The site on this target, a bacterial type II toxin-antitoxin system toxin of the death-on-curing family, mixes greasy side chains with charged and polar ones. A binder has to cover the nonpolar surface without burying a charge or hydrogen-bonding group that then has no partner. The structures here are modeled, so every effect on binding is a prediction, not a measurement.

The target sequence is: MEVKFLDIARVKMIHEDSIAKNGGDFGIRDPGLLESAVLTPQQKFSGNYLHTNIYQMAAAYLFHLCKNHPFVDGNKRVAAMTAIIFLDVNGIETTATNEQLYELVIRVASETIEKSEIAAFFQEHSKPTT

The starting binder, a minibinder of 82 residues, is: MISEEEVDEFFSSGPYGLKVLVILLAVHIIVEEGKDAEHGERLLEAAEAYLEKMREEGDPAYESLRRLFNRVRRELERMKRR

Computed backbone of the complex, before any changes:
């Protein structure tokens, strides 16, 4: 199965929708850091993805959008939404409770969790829909 | 690449619970920064509207999210009383 990725336009769309519906300030704080966070999950070396499975790719979206802080506001929201939408469109249903997801995102933001641990969380709390 | 239609479909049919979750993350940041409690209150109002829809629809995630909402609201109230 070929993996579908989010581009910068789709992540900006997710951010703008969240701000419009749920409040906060619009705007991109650092376009370069946004581009970096969005492109990292699909990054390749010598023709092979550096993130070797779908859960590692989802973890990369969450981690880098949180850590790079590319938007003025809503970076945690966008990071969580982007990772979940990525999994969903690729046929992966997230089974974690909302409390578990909330706590995961807080841990990512506080720099107390590694990217591989986020991937393990998604792998443990997901099921294929195909 | 993920299309605009695929994202729109997720937003249109996506779970209200995820919407509540992302709002509560924003309130958590306000509490940690110790400022703009009025913005935090407006966010909680939006989250509560989604929670009410979840309750009306019998969404099984309602009870756990209501507990999380109440916890975050208490944190904001403590911040206001400094």
């Amino acid at each position: 199965m070929e993996v579908k990725f989010l581009d910068i336009a789709r992540v900006k769309m997710i951010h703008e929708d969240s701000i419009a519906k749920n409040g906060g300030d619009f705007g991109i704080r650092d376009p370069g850091l946004l581009e970096s966070a969005v492109l990292t999950p699909q990054q390749k070396f010598s023709g092979n993805y550096l993130h070797t499975n779908i859960y590692q790719m989802a973890a990369a979206y969450l981690f880098h959008l949180c850590k790079n802080h590319p938007f003025v506001d809503g970076n945690k929201r966008v990071a969580a939404m982007t990772a979940i939408i990525f999994l969903d469109v690729n046929g992966i249903e997230t089974t974690a409770t909302n409390e578990q997801l909330y706590e995961l995102v807080i841990r990512v933001a506080s720099e107390t969790i590694e990217k591989s641990e986020i991937a393990a969380f998604f792998q443990e709390h997901s099921k294929p829909t195909t | 690449m993920i299309s605009e239609e695929e994202v729109d479909e997720f937003f249109s049919s996506g779970p209200y619970g995820l919407k509540v979750l992302v709002i509560l993350l924003a309130v958590h940041i306000i509490v940690e920064e110790g400022k703009d409690a009025e913005h935090g209150e407006r966010l909680l109002e939006a989250a509560e509207a989604y929670l009410e829809k979840m309750r009306e629809e019998g969404d099984p995630a309602y009870e756990s999210l209501r507990r999380l909402f109440n916890r975050v609201r208490r944190e904001l109230e403590r911040m206001k009383r400094r």

The binder's first helix and the loop before it lie along target F5, M13, I85 and V89. Its second helix runs across target M81, R77 and Y102, with further contacts from the third and fourth. Each variant is compared with the parent sequence, meaning the best design up to that point.

As for L to D at position 25, the binder is predicted to end up binding worse. Binder L25, in the second helix, rests against target Y102, V105 and I106, whereas the aspartate variant cannot be placed reliably on the target. Burying a carboxylate among these largely nonpolar side chains probably costs too much water solvation, and the leucine stays.

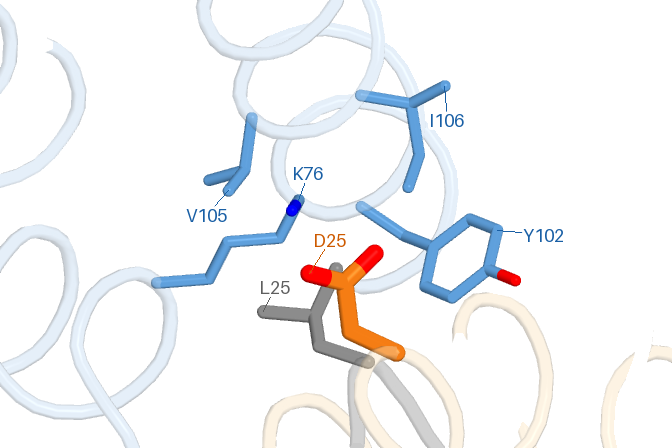
L to D at position 25, laid onto the parent's pose near target K76, Y102, V105 and I106, with the old side chain gray, the new one orange and target residues blue. These views use one predicted model apiece and draw its polar contacts as dashes; the discussion ignores those that don't recur across predictions.

Predicted binding after M to Y at position 1 is about the same. The methionine, in the binder's opening loop, touches target F5 and D7. Tyrosine keeps these, reaches L6 and hydrogen bonds to Q42. Extra contacts at a chain end may be too exposed or mobile to count for much, and the parent sequence is unchanged.

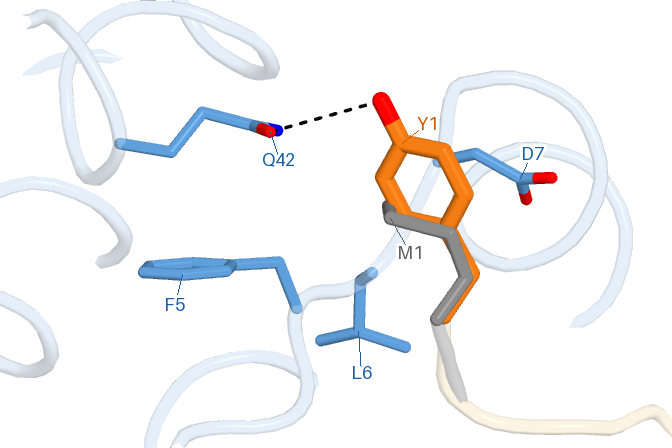
M to Y at position 1, with target F5, L6, D7 and Q42.

Under Y to M at position 50, modeled affinity for the target goes down. Binder Y50, in the third helix, has no consistent contact with the target, yet the methionine variant yields no trustworthy complex. The interface contacts do not explain this, though the ring may support the binder's own fold.

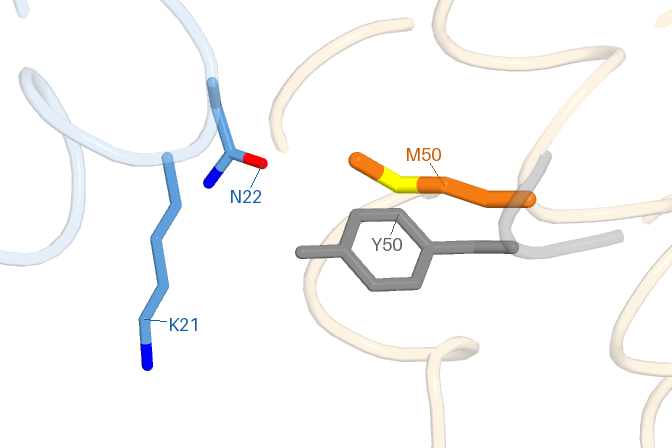
Y to M at position 50, with target K21 and N22.

As for Y to S at position 50, the binder is expected to bind worse. Again the placement on the target becomes uncertain, with no direct contact to account for it. Neither a flexible nonpolar chain nor a small hydroxyl group stands in for tyrosine, which suggests a structural role for the ring. Y50 is retained.

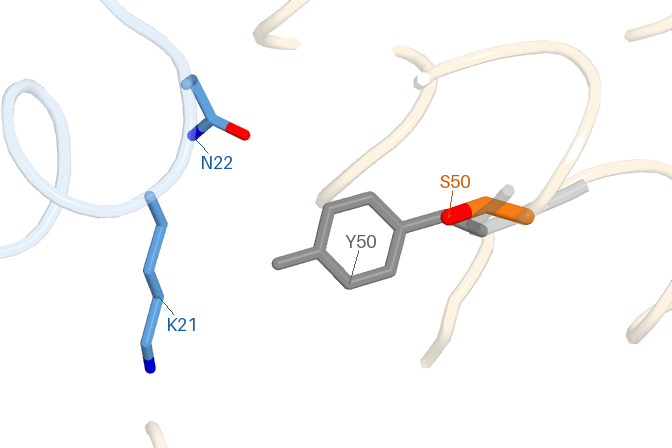
Y to S at position 50, with target K21 and N22.

Computed binding after V to S at position 22 is weaker. Binder V22, in the second helix, sits against target R77 and M81, and with serine no dependable binding mode emerges. Methionine and the hydrocarbon stem of arginine both offer nonpolar surface, which a small polar side chain would probably cover poorly. The replacement is dropped.

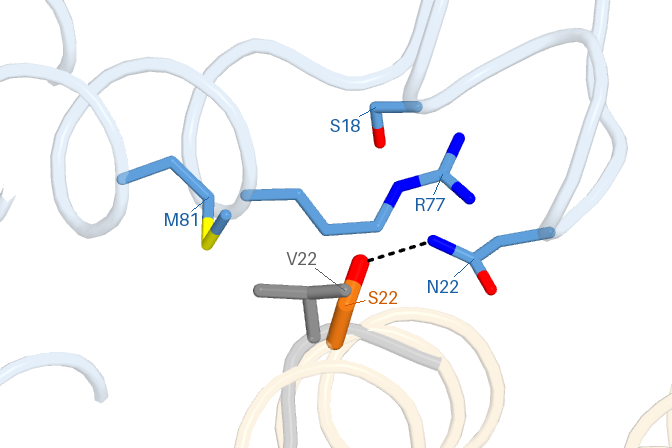
V to S at position 22, with target S18, N22, R77 and M81.

Under L to F at position 21, predicted affinity holds steady. The leucine, also in the second helix, meets target L101 and Y102. Phenylalanine keeps both and extends to A80 and N98, but binder L25 loses its contact with target I106. The site appears to have room for a ring, with gains and losses roughly canceling, so L21 remains.

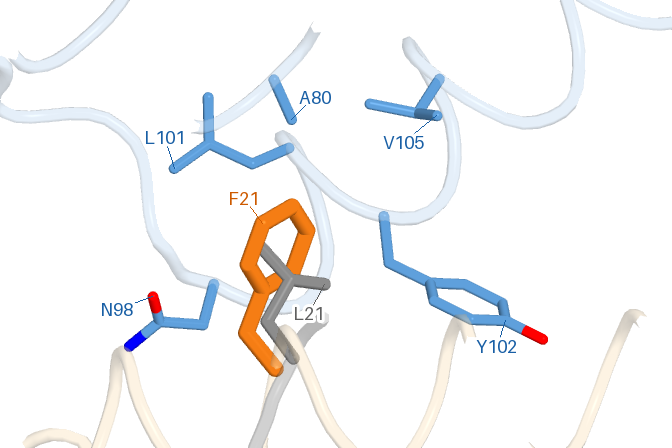
L to F at position 21, with target A80, N98, L101, Y102 and V105.

As for E to Q at position 6, the binder ends up binding worse in the model. Binder E6, in the first helix, forms a salt bridge with target K4 and leans against V89. The glutamine variant has no well-defined place on the target. Since glutamine keeps nearly the same shape, the missing negative charge is the likely cause, and E6 is kept.

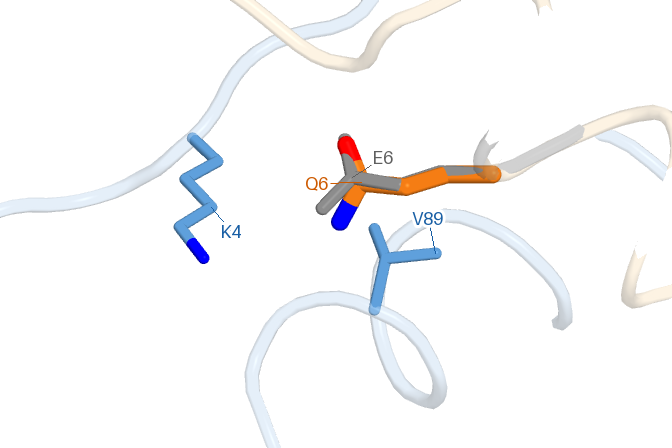
E to Q at position 6, with target K4 and V89.

Binding after V to W at position 22 is predicted to be about the same. Where valine touches target R77 and M81, tryptophan lies across A80, M81 and I84. Binder L18 loses target M81, while binder V7 picks up target R10. The large ring seems to trade one nonpolar fit for another, and the parent sequence keeps valine.

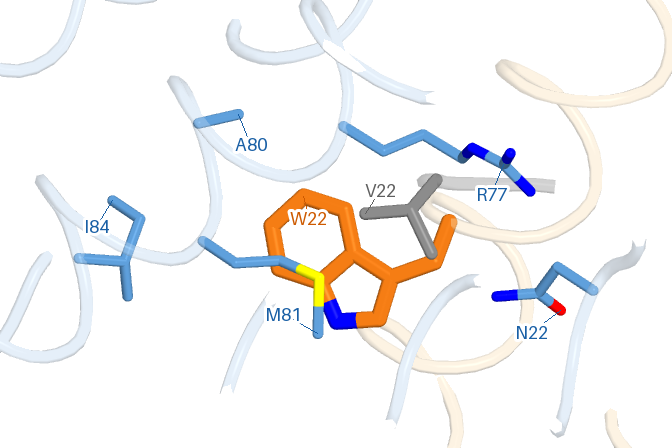
V to W at position 22, with target N22, R77, A80, M81 and I84.

Under E to R at position 6, expected affinity goes down. The parent's salt bridge to target K4 and contact with V89 give way to a complex that cannot be modeled with confidence. Arginine would bring a positive charge toward the lysine, so this result, like the glutamine one, points to a preference for an acid. It is not carried forward.

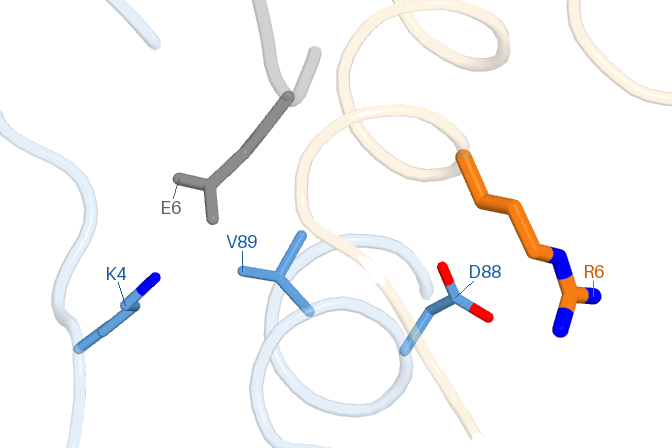
E to R at position 6, laid onto the parent's pose near target K4, D88 and V89.

As for F to I at position 11, the binder is predicted to end up binding far better. The phenylalanine, in the first helix, touches target I14, D17, M81 and I85, while isoleucine keeps only I14 and D17. Nearby, binder E4 gains target R10 and binder V7 gains R10 and I14, though binder I23 loses target N22. The smaller side chain may let the helix settle more closely, an inference that would explain how a residue can touch less and still help. This variant becomes the parent sequence.

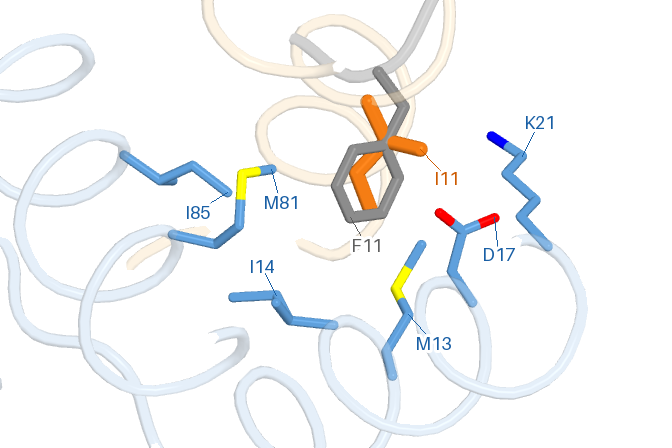
F to I at position 11, with target M13, I14, D17, K21, M81 and I85.

Modeled binding after L to R at position 18 is weaker. Binder L18, in the second helix, covers target M81, whereas arginine leaves it and hydrogen bonds to target N98. That bond apparently does not repay the lost nonpolar contact and the cost of bringing a charge into the interface. Leucine stays.

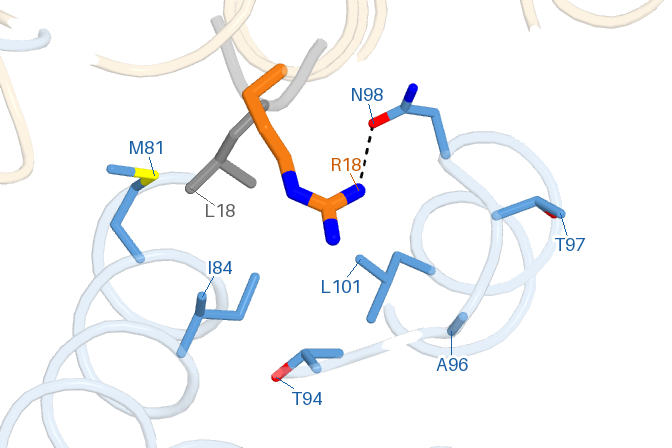
L to R at position 18, with target M81, I84, T97, N98 and L101.

Under I to L at position 2, computed affinity goes down. Binder I2, in the opening loop, nestles among target K4, F5, L6, F86 and V89, and its backbone hydrogen bonds to that of F5. Leucine preserves all of this except F86, while binder E4 loses target R10 and binder E6 loses target V89. The two side chains are isomers, so the position of the branch probably matters, and I2 is retained.

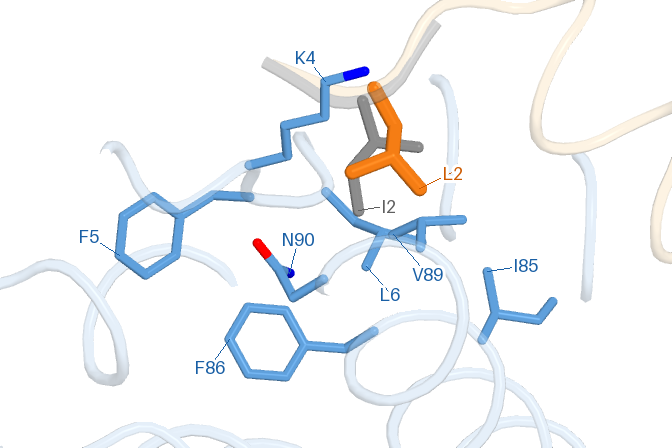
I to L at position 2, with target K4, F5, L6, F86 and V89.

As for E to A at position 6, the binder is expected to bind worse. Alanine cannot form the salt bridge to target K4 and only grazes V89, and binder M1 also slips off target L6. Glutamine, arginine and alanine differ widely in size but all lack the negative charge, which strengthens the case for keeping glutamate.

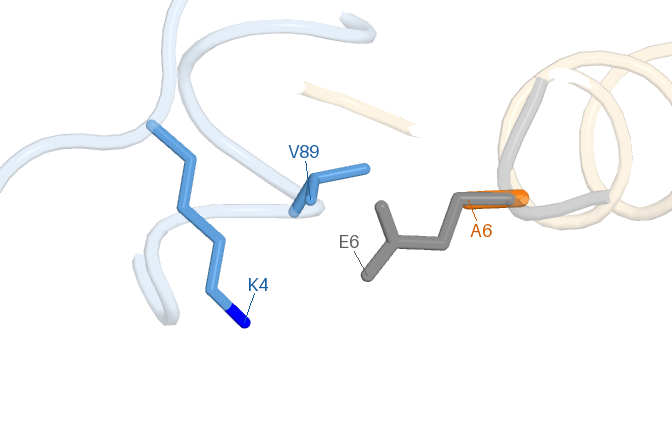
E to A at position 6, with target K4 and V89.

Predicted binding after G to A at position 14 is stronger. Neither residue, in the loop between the binder's first two helices, keeps up a contact with the target. Elsewhere, binder H39 gains a hydrogen bond to the backbone of target N22, while binder E4 loses target R10 and binder I11 loses target I14. Alanine restricts the backbone more than glycine and may steady the loop, though the contacts alone do not settle the cause. A14 joins I11 in the parent sequence.

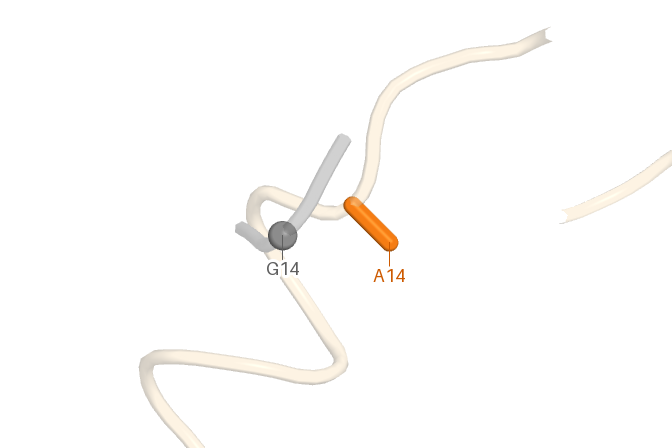
G to A at position 14, with no target residue close enough to be drawn.

Under L to R at position 18, now made alongside A14, modeled affinity goes down. Arginine again exchanges the contact with target M81 for a hydrogen bond to N98, and this time binder L21 also reaches N98. The same result in both backgrounds suggests that nonpolar cover is worth more here, and L18 remains.

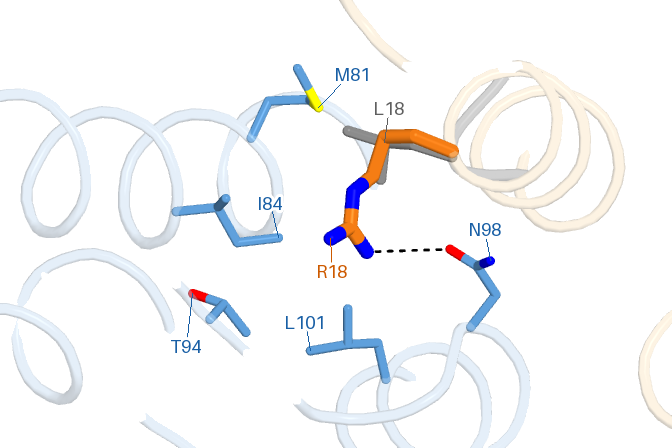
L to R at position 18 in the A14 background, with target M81, I84, N98 and L101.

As for E to R at position 52, the binder is predicted to end up binding about as well as before. This third-helix position stays clear of the target with either side chain, and the only new contact is between binder H39 and target G23. A charge reversal away from the interface seems to matter little, so the parent sequence stands.

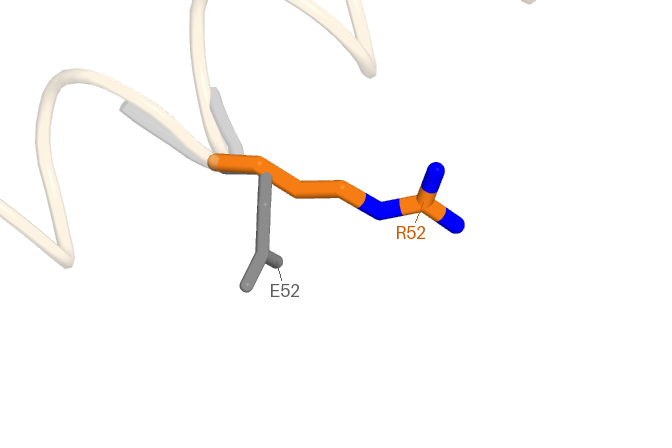
E to R at position 52, with no target residue near enough to appear.

Computed binding after V to I at position 22 is stronger. Isoleucine meets the same target residues as valine, R77 and M81, and binder K19 comes near the like-charged target K21. The extra carbon plausibly fills the space more snugly, where serine offers too little nonpolar surface and tryptophan shifts to different partners. I22 is carried forward.

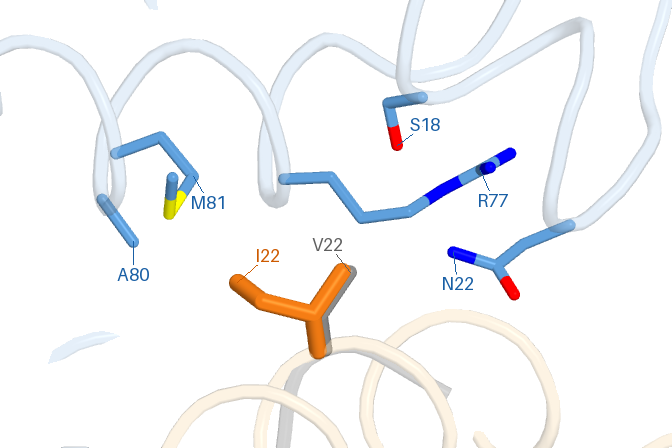
V to I at position 22, with target S18, N22, R77, A80 and M81.

Under A to E at position 61, predicted affinity goes up. The alanine, in the binder's fourth helix, only brushes target N98. Glutamate lies against T97 and N98 and hydrogen bonds to both the side chain and the backbone of N98. A carboxylate likely suits this spot because backbone amides at the start of a helix lack partners within it. Binder L21 also gains target N98, binder K19 moves away from target K21, and binder R71 loses a salt bridge to target E99. The replacement is kept.

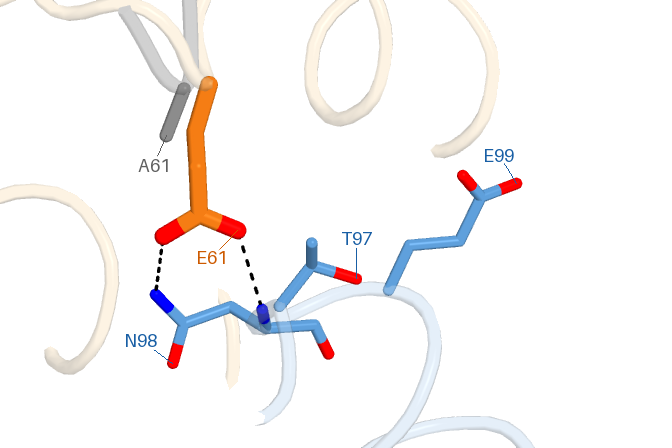
A to E at position 61, with target T97, N98 and E99.

The best design overall combines F to I at position 11, G to A at position 14, V to I at position 22 and A to E at position 61. It is predicted to bind far better than the starting binder, and its interface is modeled with confidence.

Its sequence is: MISEEEVDEFISSAPYGLKVLIILLAVHIIVEEGKDAEHGERLLEAAEAYLEKMREEGDPEYESLRRLFNRVRRELERMKRR

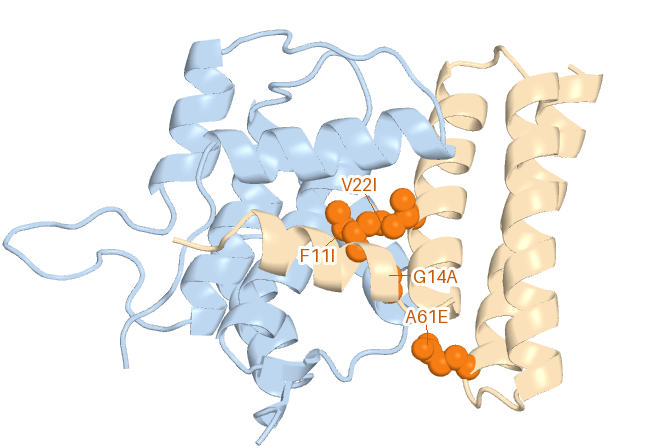
The whole final complex, with the target pale blue, the binder pale orange and the side chains that differ from the start as orange spheres.

For this target, the predictions favor a well-fitted nonpolar core. Binder L18 and I22 cover target M81, I22 also meets R77, and L21 and L25 lie against target Y102. Isoleucine is preferred to leucine at binder position 2, beside target F86, and to phenylalanine at position 11, beside target D17. Binder F10 against target I84 and I85, H28 bonded to Y102 and R71 paired with E103 persist from start to finish, though no replacement tests them.

Around that core, the predictions favor acids with specific partners: binder E6 for target K4 and binder E61 for target N98. They also favor tyrosine at position 50 and alanine at position 14, probably for the binder's own shape. They argue against a charge at position 18 or 25, a small polar residue at 22 and loss of the acid at 6, while larger aromatic side chains at 1, 21 and 22 bring no clear predicted gain.